Interviewer: The target is large ribosomal subunit protein uL22 from Candidatus Portiera aleyrodidarum: MEVIAKLCGVRLSAQKARLVANQIRGKSVYKALEILKFSSKKAAYIIKKTLKSVISNAKNKGMKIEKLIIYRIWVNEGKSFKRILPRAKGRMDRILKRTCHINIIGK

The starting nanobody, numbered sequentially along its chain: QVQLQESGGGLVQAGGSLRLSCAASGSLFNIDGEGWYRQAPGKQRELVAAIINREVTNYANSVKGRFTISRDNAANTVYLQMNSLKPEDTAVYYCNVEAQYGGRPINDYWGQGTQVTVSS

Predicted structure:
Amino acid sequence: MEVIAKLCGVRLSAQKARLVANQIRGKSVYKALEILKFSSKKAAYIIKKTLKSVISNAKNKGMKIEKLIIYRIWVNEGKSFKRILPRAKGRMDRILKRTCHINIIGK
Amino acid sequence: QVQLQESGGGLVQAGGSLRLSCAASGSLFNIDGEGWYRQAPGKQRELVAAIINREVTNYANSVKGRFTISRDNAANTVYLQMNSLKPEDTAVYYCNVEAQYGGRPINDYWGQGTQVTVSS
Repeated sequence: MEVIAKLCGVRLSAQKARLVANQIRGKSVYKALEILKFSSKKAAYIIKKTLKSVISNAKNKGMKIEKLIIYRIWVNEGKSFKRILPRAKGRMDRILKRTCHINIIGK
Repeated sequence: QVQLQESGGGLVQAGGSLRLSCAASGSLFNIDGEGWYRQAPGKQRELVAAIINREVTNYANSVKGRFTISRDNAANTVYLQMNSLKPEDTAVYYCNVEAQYGGRPINDYWGQGTQVTVSS
């Protein structure tokens, strides 16, 4: 039996999210929560939120959380947003704000 | 501002019991994690017990069967009942809540800690 949770359109680059996802792939959800809890990375909090949704969905299906593992986790790139920063002497810089979609299957 | 206040620590003989309390001052909402962590001298802070999404409990293996985490929603207070205490349970115990305060994103809030000392 599998459960899925997704978190779409988060303000985080897919590359940064994948680095954290790789740290927890295949681990128990409790071990993964421990890793994410003490990580200083922004991506860790966001992935932790998605993982907590997996846990809630698993509980609603009557699954034993103690045996739940992160079967698959992957990150898709989302839309990007432009932002304009003022510079000295009237010039403007444009920066790109990336988004991503986080997907977790627990089993 | 949010302040977490721990209480109930102290000195107790091995085999004894203590009950820790953690109360939040201020309005927290969207609470998705709360629990107790401990840190002995020279060691890293470690999980003792947590409530995930206000519905799932997780305990460190070293305390299963001896410690119980619970929440009183009316009092907005989290408790840790500690039975059959051992000298290796000696540590500073910290309350942690993951929640929103004001219009800010969900963040971790920590108490200042309460000392638990278990004598043999």

Designer: Every structure and binding outcome here is a computed prediction, with nothing measured experimentally.

Interviewer: The first round puts tryptophan in place of the binder's Gly33, a CDR1 residue that grazes the target's Lys52. What happens?

Designer: The variant is predicted to bind far more weakly than the starting design, our reference, and has no reliable pose. The large ring system probably lacks room.

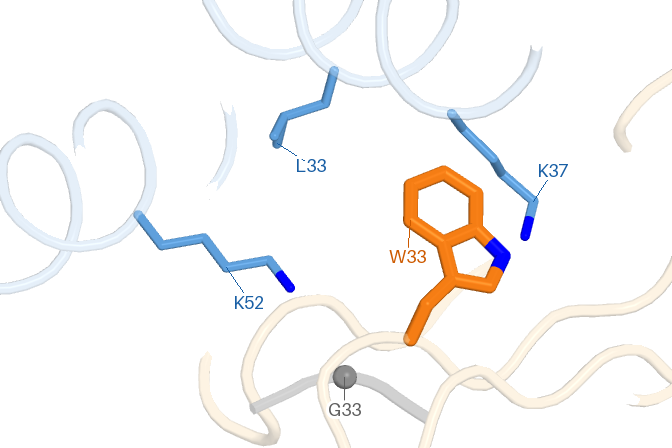
Tryptophan (orange) in place of Gly33 (gray), near the target's Leu33, Lys37 and Lys52 (blue). Here and below, any dashes link polar atoms that lie close in one sampled model; the text counts only contacts that most of the models share.

Interviewer: And phenylalanine in place of Ile106, which rests against the target's Tyr45 from CDR3?

Designer: That is predicted to bind more tightly and becomes the reference. Phe106 keeps the contact, and an aromatic ring may suit the tyrosine better.

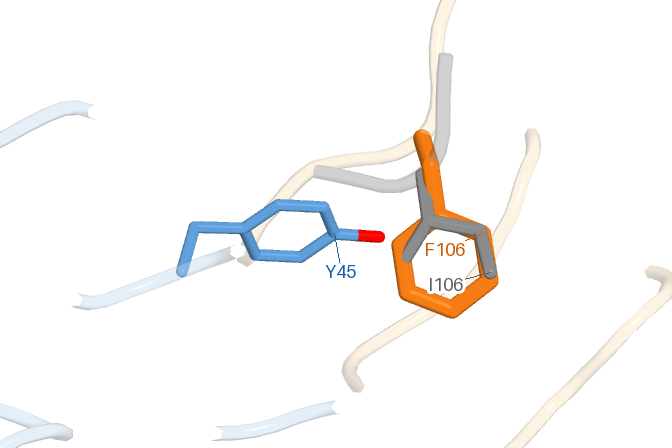
Phenylalanine in place of Ile106, beside the target's Tyr45.

Interviewer: In CDR2, Glu55 hydrogen-bonds to the target's Ser56 and Lys59, while Val56 lies against its Ile55, Lys59 and Ile65. What about asparagine in place of Glu55 and phenylalanine in place of Val56?

Designer: The pair is predicted to bind more weakly. Phe56 keeps the valine's partners, but Asn55 only brushes Lys59. The lost hydrogen bonds may matter, though either mutation could be responsible.

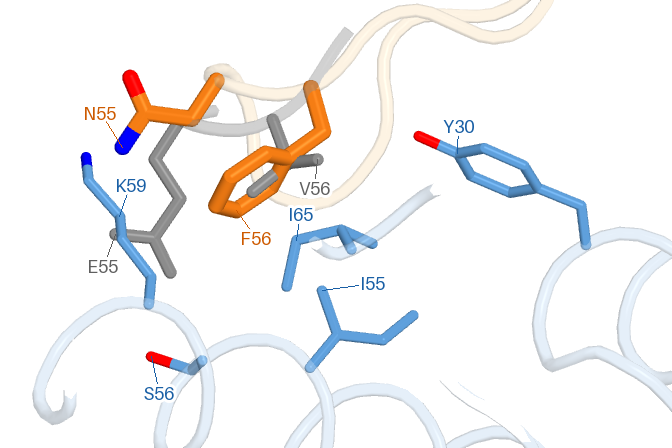
Asparagine at 55 and phenylalanine at 56, near the target's Ile55, Ser56, Lys59 and Ile65.

Interviewer: Next come methionine in place of Ile52, which touches the target's Tyr30, Leu33, Lys52 and Ile55, and tyrosine in place of Phe106, beside its Tyr45.

Designer: Predicted binding is far weaker, with no dependable pose. Flexible methionine may fit that largely hydrophobic patch poorly, but I cannot separate its effect from the added hydroxyl's.

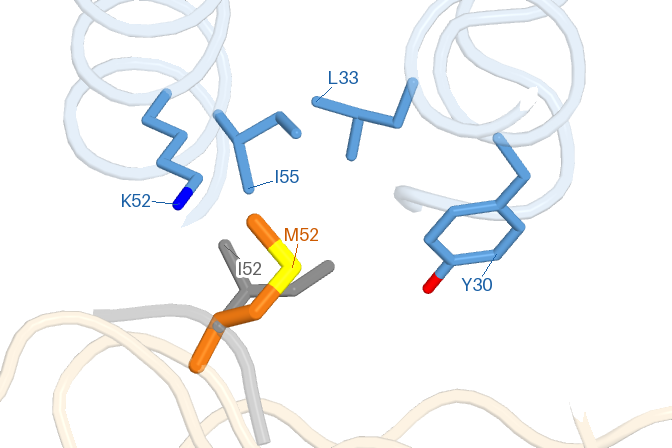
Methionine in place of Ile52, overlaid on the reference pose near the target's Tyr30, Leu33, Lys52 and Ile55.

Interviewer: Asp32 forms a salt bridge and a backbone hydrogen bond with the target's Lys52, which Gly33 skims. Suppose we put lysine in place of Asp32 and aspartate in place of Gly33?

Designer: The variant is predicted to bind much more weakly, and its placement is uncertain. Lys32 could be repelled by the target's lysines, although Asp33 may contribute too.

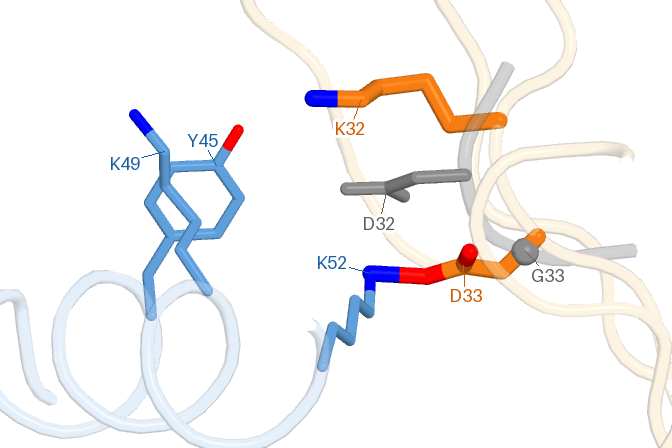
Lysine at 32 and aspartate at 33, near the target's Tyr45, Lys49 and Lys52.

Interviewer: What about glycine in place of Asn58, against the target's Tyr30, with proline in place of Glu98, which forms salt bridges with its Lys37, Lys48 and Lys52?

Designer: They are predicted to bind far more weakly, without a trustworthy pose. Losing that central negative charge is a plausible cause, and both substitutions could also disturb the backbone.

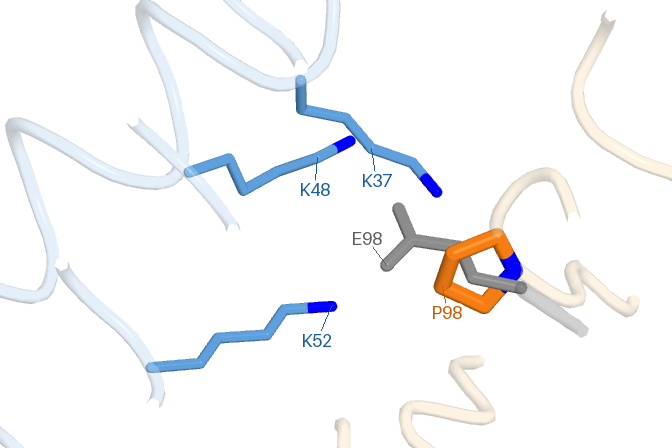
Proline in place of Glu98, overlaid on the reference pose near the target's Lys37, Lys48 and Lys52.

Interviewer: Now isoleucine in place of Val56, which sits against the target's Ile55, Lys59 and Ile65.

Designer: This is predicted to bind far more weakly, and no reliable pose emerges. The contacts don't explain so large an effect from one extra carbon.

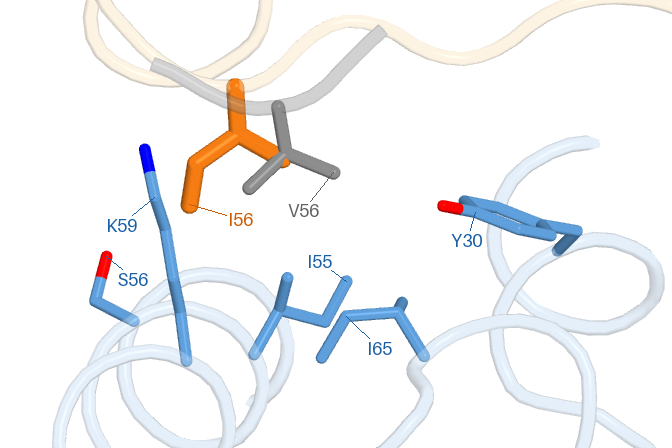
Isoleucine in place of Val56, near the target's Ile55, Ser56, Lys59 and Ile65.

Interviewer: Then aspartate in place of Gly33, at the edge of the target's Lys52, with serine in place of Glu98, the partner of Lys37, Lys48 and Lys52?

Designer: Binding is predicted to be much weaker, with the pose unresolved. An acid at 33 apparently cannot substitute for Glu98 here, and might itself fit badly.

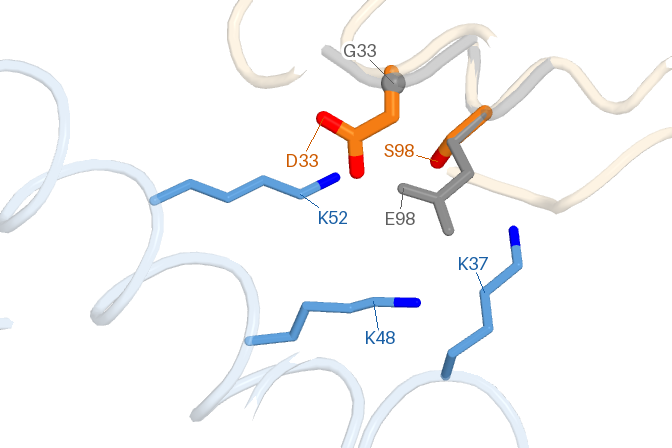
Serine at 98 and aspartate at 33, overlaid on the reference pose near the target's Lys37, Lys48 and Lys52.

Interviewer: This round combines isoleucine in place of Val56, by the target's Ile55, Lys59 and Ile65, with isoleucine in place of Asn58, by its Tyr30.

Designer: The combination is predicted to bind more tightly, so both mutations enter the reference. Ile56 adds contact with the target's Ser56, and Ile58 spans Tyr30 and Ile65, although the binder's Glu55 loses its hydrogen bonds. Since Ile56 alone fares badly, Ile58 seems to make the difference, probably by covering hydrophobic surface better than asparagine.

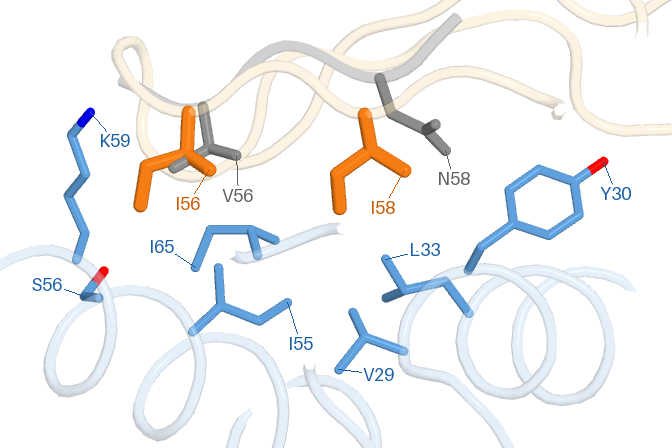
Isoleucines at 56 and 58, near the target's Tyr30, Ile55, Ser56, Lys59 and Ile65.

Interviewer: How about tryptophan in place of Asn96, a CDR3 residue hydrogen-bonded to the target's Lys37?

Designer: It is predicted to bind far more weakly and has no convincing pose. I suspect crowding around that lysine.

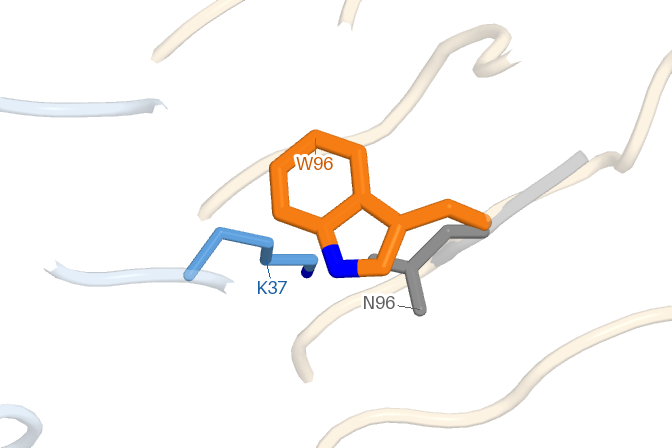
Tryptophan in place of Asn96, overlaid on the reference pose beside the target's Lys37.

Interviewer: Take asparagine in place of Asp32, paired with the target's Lys52, and aspartate in place of Glu98, paired with Lys37, Lys48 and Lys52.

Designer: Predicted binding is much weaker, and the pose is uncertain. One mutation removes a charge and the other shortens an acid's reach, so either could undermine those salt bridges.

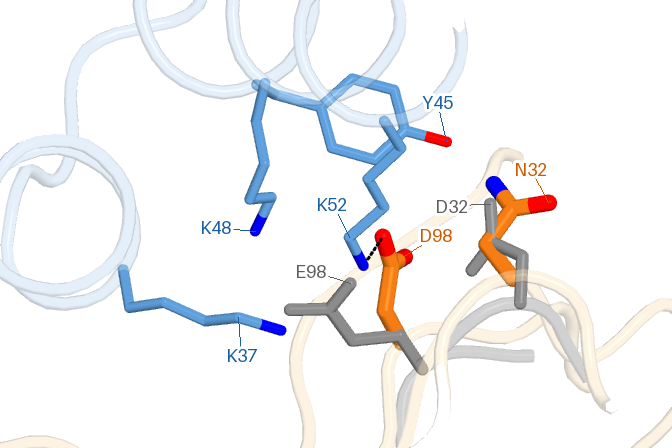
Asparagine at 32 and aspartate at 98, near the target's Lys37, Tyr45, Lys48 and Lys52.

Interviewer: Ile58 contacts the target's Tyr30 and Ile65, and Tyr59 just reaches Tyr30. What follows from tryptophan in place of Ile58 and isoleucine in place of Tyr59?

Designer: That variant is predicted to bind far more weakly. Trp58 keeps Tyr30 but loses Ile65, and Ile59 has no lasting contact. The binder's Leu47 also loses touch with the target's Tyr30 and Glu34, suggesting a disturbed fit.

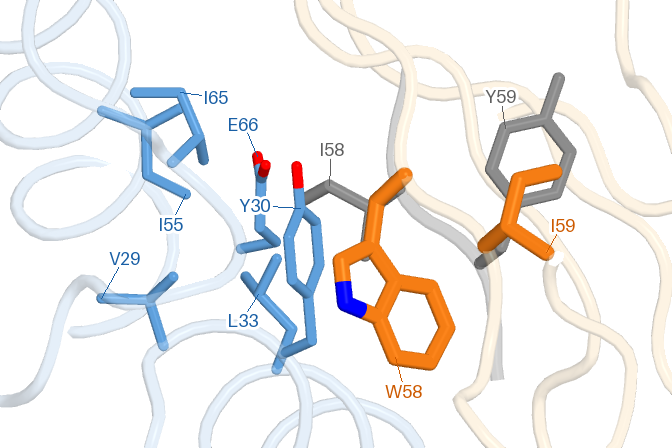
Tryptophan at 58 and isoleucine at 59, near the target's Tyr30, Leu33 and Ile65.

Interviewer: And alanine in place of Ile58, between the target's Tyr30 and Ile65, with phenylalanine in place of Asn96, the hydrogen-bond partner of its Lys37?

Designer: Together they are predicted to bind much more weakly. Ala58 touches only Tyr30, and Phe96 leans on Lys37 without hydrogen bonding. Too little side chain at 58, too much at 96, or both could explain it.

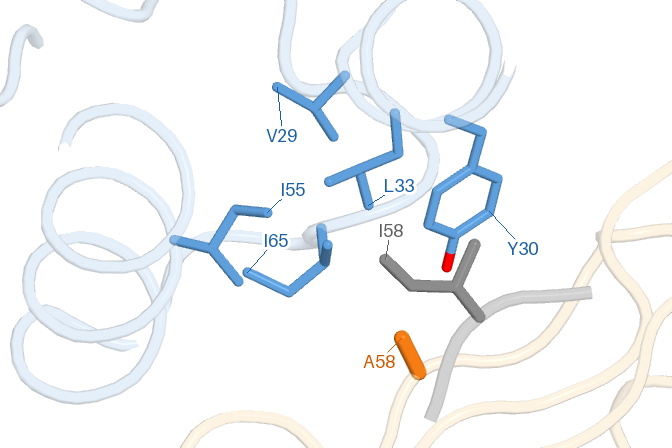
Alanine in place of Ile58, near the target's Tyr30, Leu33, Ile55 and Ile65.

Interviewer: Next is glutamate in place of Gly33, which grazes the target's Lys52, plus glycine in place of Asn107, which has no consistent target contact.

Designer: This pair is predicted to bind more tightly and becomes the reference. Glu33 forms salt bridges with the target's Lys48 and Lys52, and the binder's Gly103 gains a backbone hydrogen bond to Lys49. A long, flexible acid plausibly suits these lysines. Gly107 stays out of contact but may reshape CDR3, so neither mutation gets sole credit.

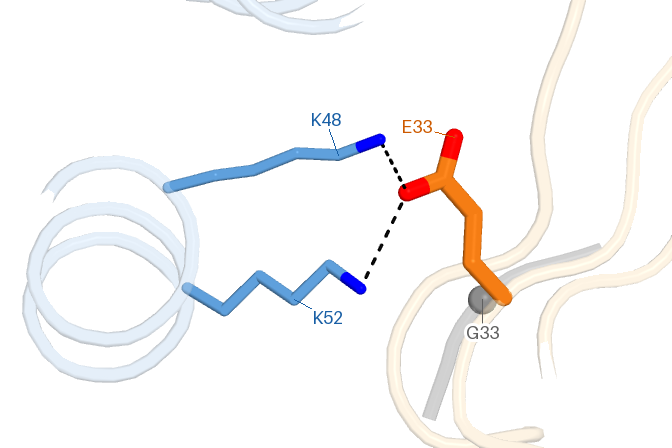
Glutamate in place of Gly33, beside the target's Lys48 and Lys52.

Interviewer: What about proline in place of Asp32, salt-bridged to the target's Lys52, and valine in place of Ile56, against its Ile55, Ser56 and Lys59?

Designer: Predicted binding is about the same, so the reference stands. Pro32 only brushes Lys52, while Val56 trades Ser56 for Ile65. With Glu33 engaging Lys52, the acid at 32 may be dispensable.

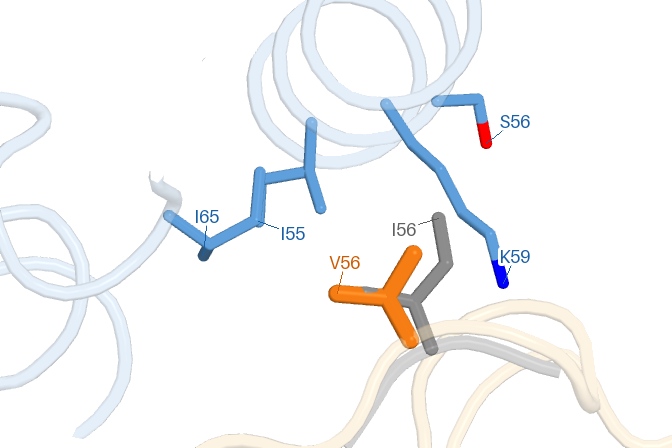
Valine in place of Ile56, near the target's Ile55, Ser56, Lys59 and Ile65.

Interviewer: Consider arginine in place of Ile56, by the target's Ile55, Ser56 and Lys59, with serine in place of Gly103, whose backbone hydrogen-bonds to its Lys49.

Designer: They are predicted to bind far more weakly. The pose shifts, Ser103 has no steady contact, and Asp32 loses its salt bridge. Arg56 touches Ile55, Lys59 and Ile65, where its positive charge may be unwelcome, though serine could also distort CDR3.

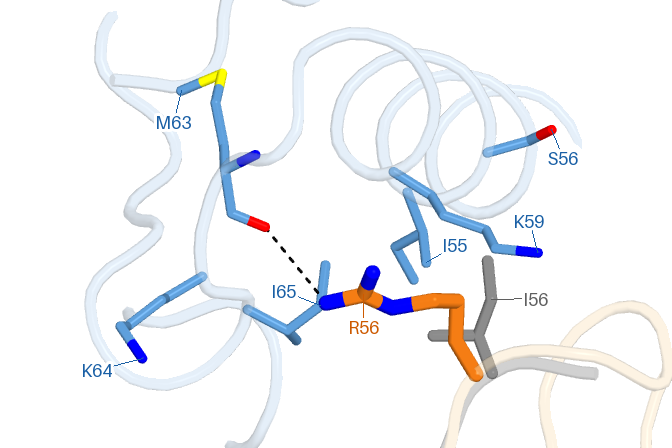
Arginine in place of Ile56, near the target's Ile55, Ser56, Lys59 and Ile65.

Interviewer: And glycine in place of Asn96, which hydrogen-bonds to the target's Lys37?

Designer: Predicted binding is essentially unchanged, and the reference keeps asparagine. Gly96 makes no lasting contact, so the hydrogen bond seems optional. The aromatic variants here more likely suffer from bulk.

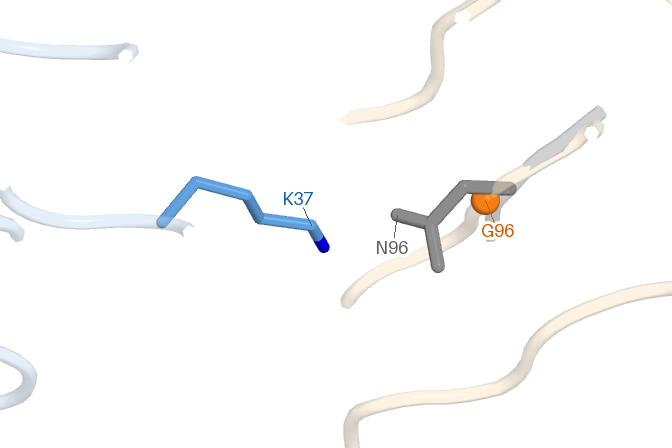
Glycine in place of Asn96, beside the target's Lys37.

Interviewer: Which design is best overall?

Designer: The one carrying Glu33, Ile56, Ile58, Phe106 and Gly107. It is predicted to bind far more tightly than the start, with a confidently modelled interface: QVQLQESGGGLVQAGGSLRLSCAASGSLFNIDEEGWYRQAPGKQRELVAAIINREITIYANSVKGRFTISRDNAANTVYLQMNSLKPEDTAVYYCNVEAQYGGRPFGDYWGQGTQVTVSS

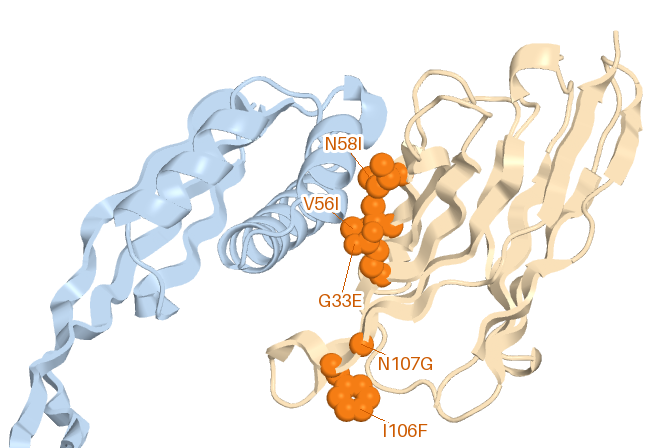
The final complex, with the target pale blue, the binder pale orange and side chains differing from the start as orange spheres.

Interviewer: What does this target want from a binder?

Designer: The predictions favor acids facing its helical lysines: Glu98 for Lys37, Lys48 and Lys52, Glu33 for Lys48 and Lys52, and Asp108 for Lys37. They also favor aliphatic side chains in CDR2, with isoleucine at 58 covering the target's Tyr30, Leu33 and Ile65, isoleucine or valine alongside it at 56, and Ile52 retained.

The binder's framework Tyr37 and Trp110 cover the target's Lys37 and Phe38. Phenylalanine is favored at 106, although in the final model it is Pro105 that meets the target's Tyr45.

Avoid tryptophan at 33 and large aromatics at 96. Replacing Glu98, moving to a much larger or smaller residue at 58, and adding positive charge at 32 or 56 also look unfavorable, though that evidence comes only from paired mutations.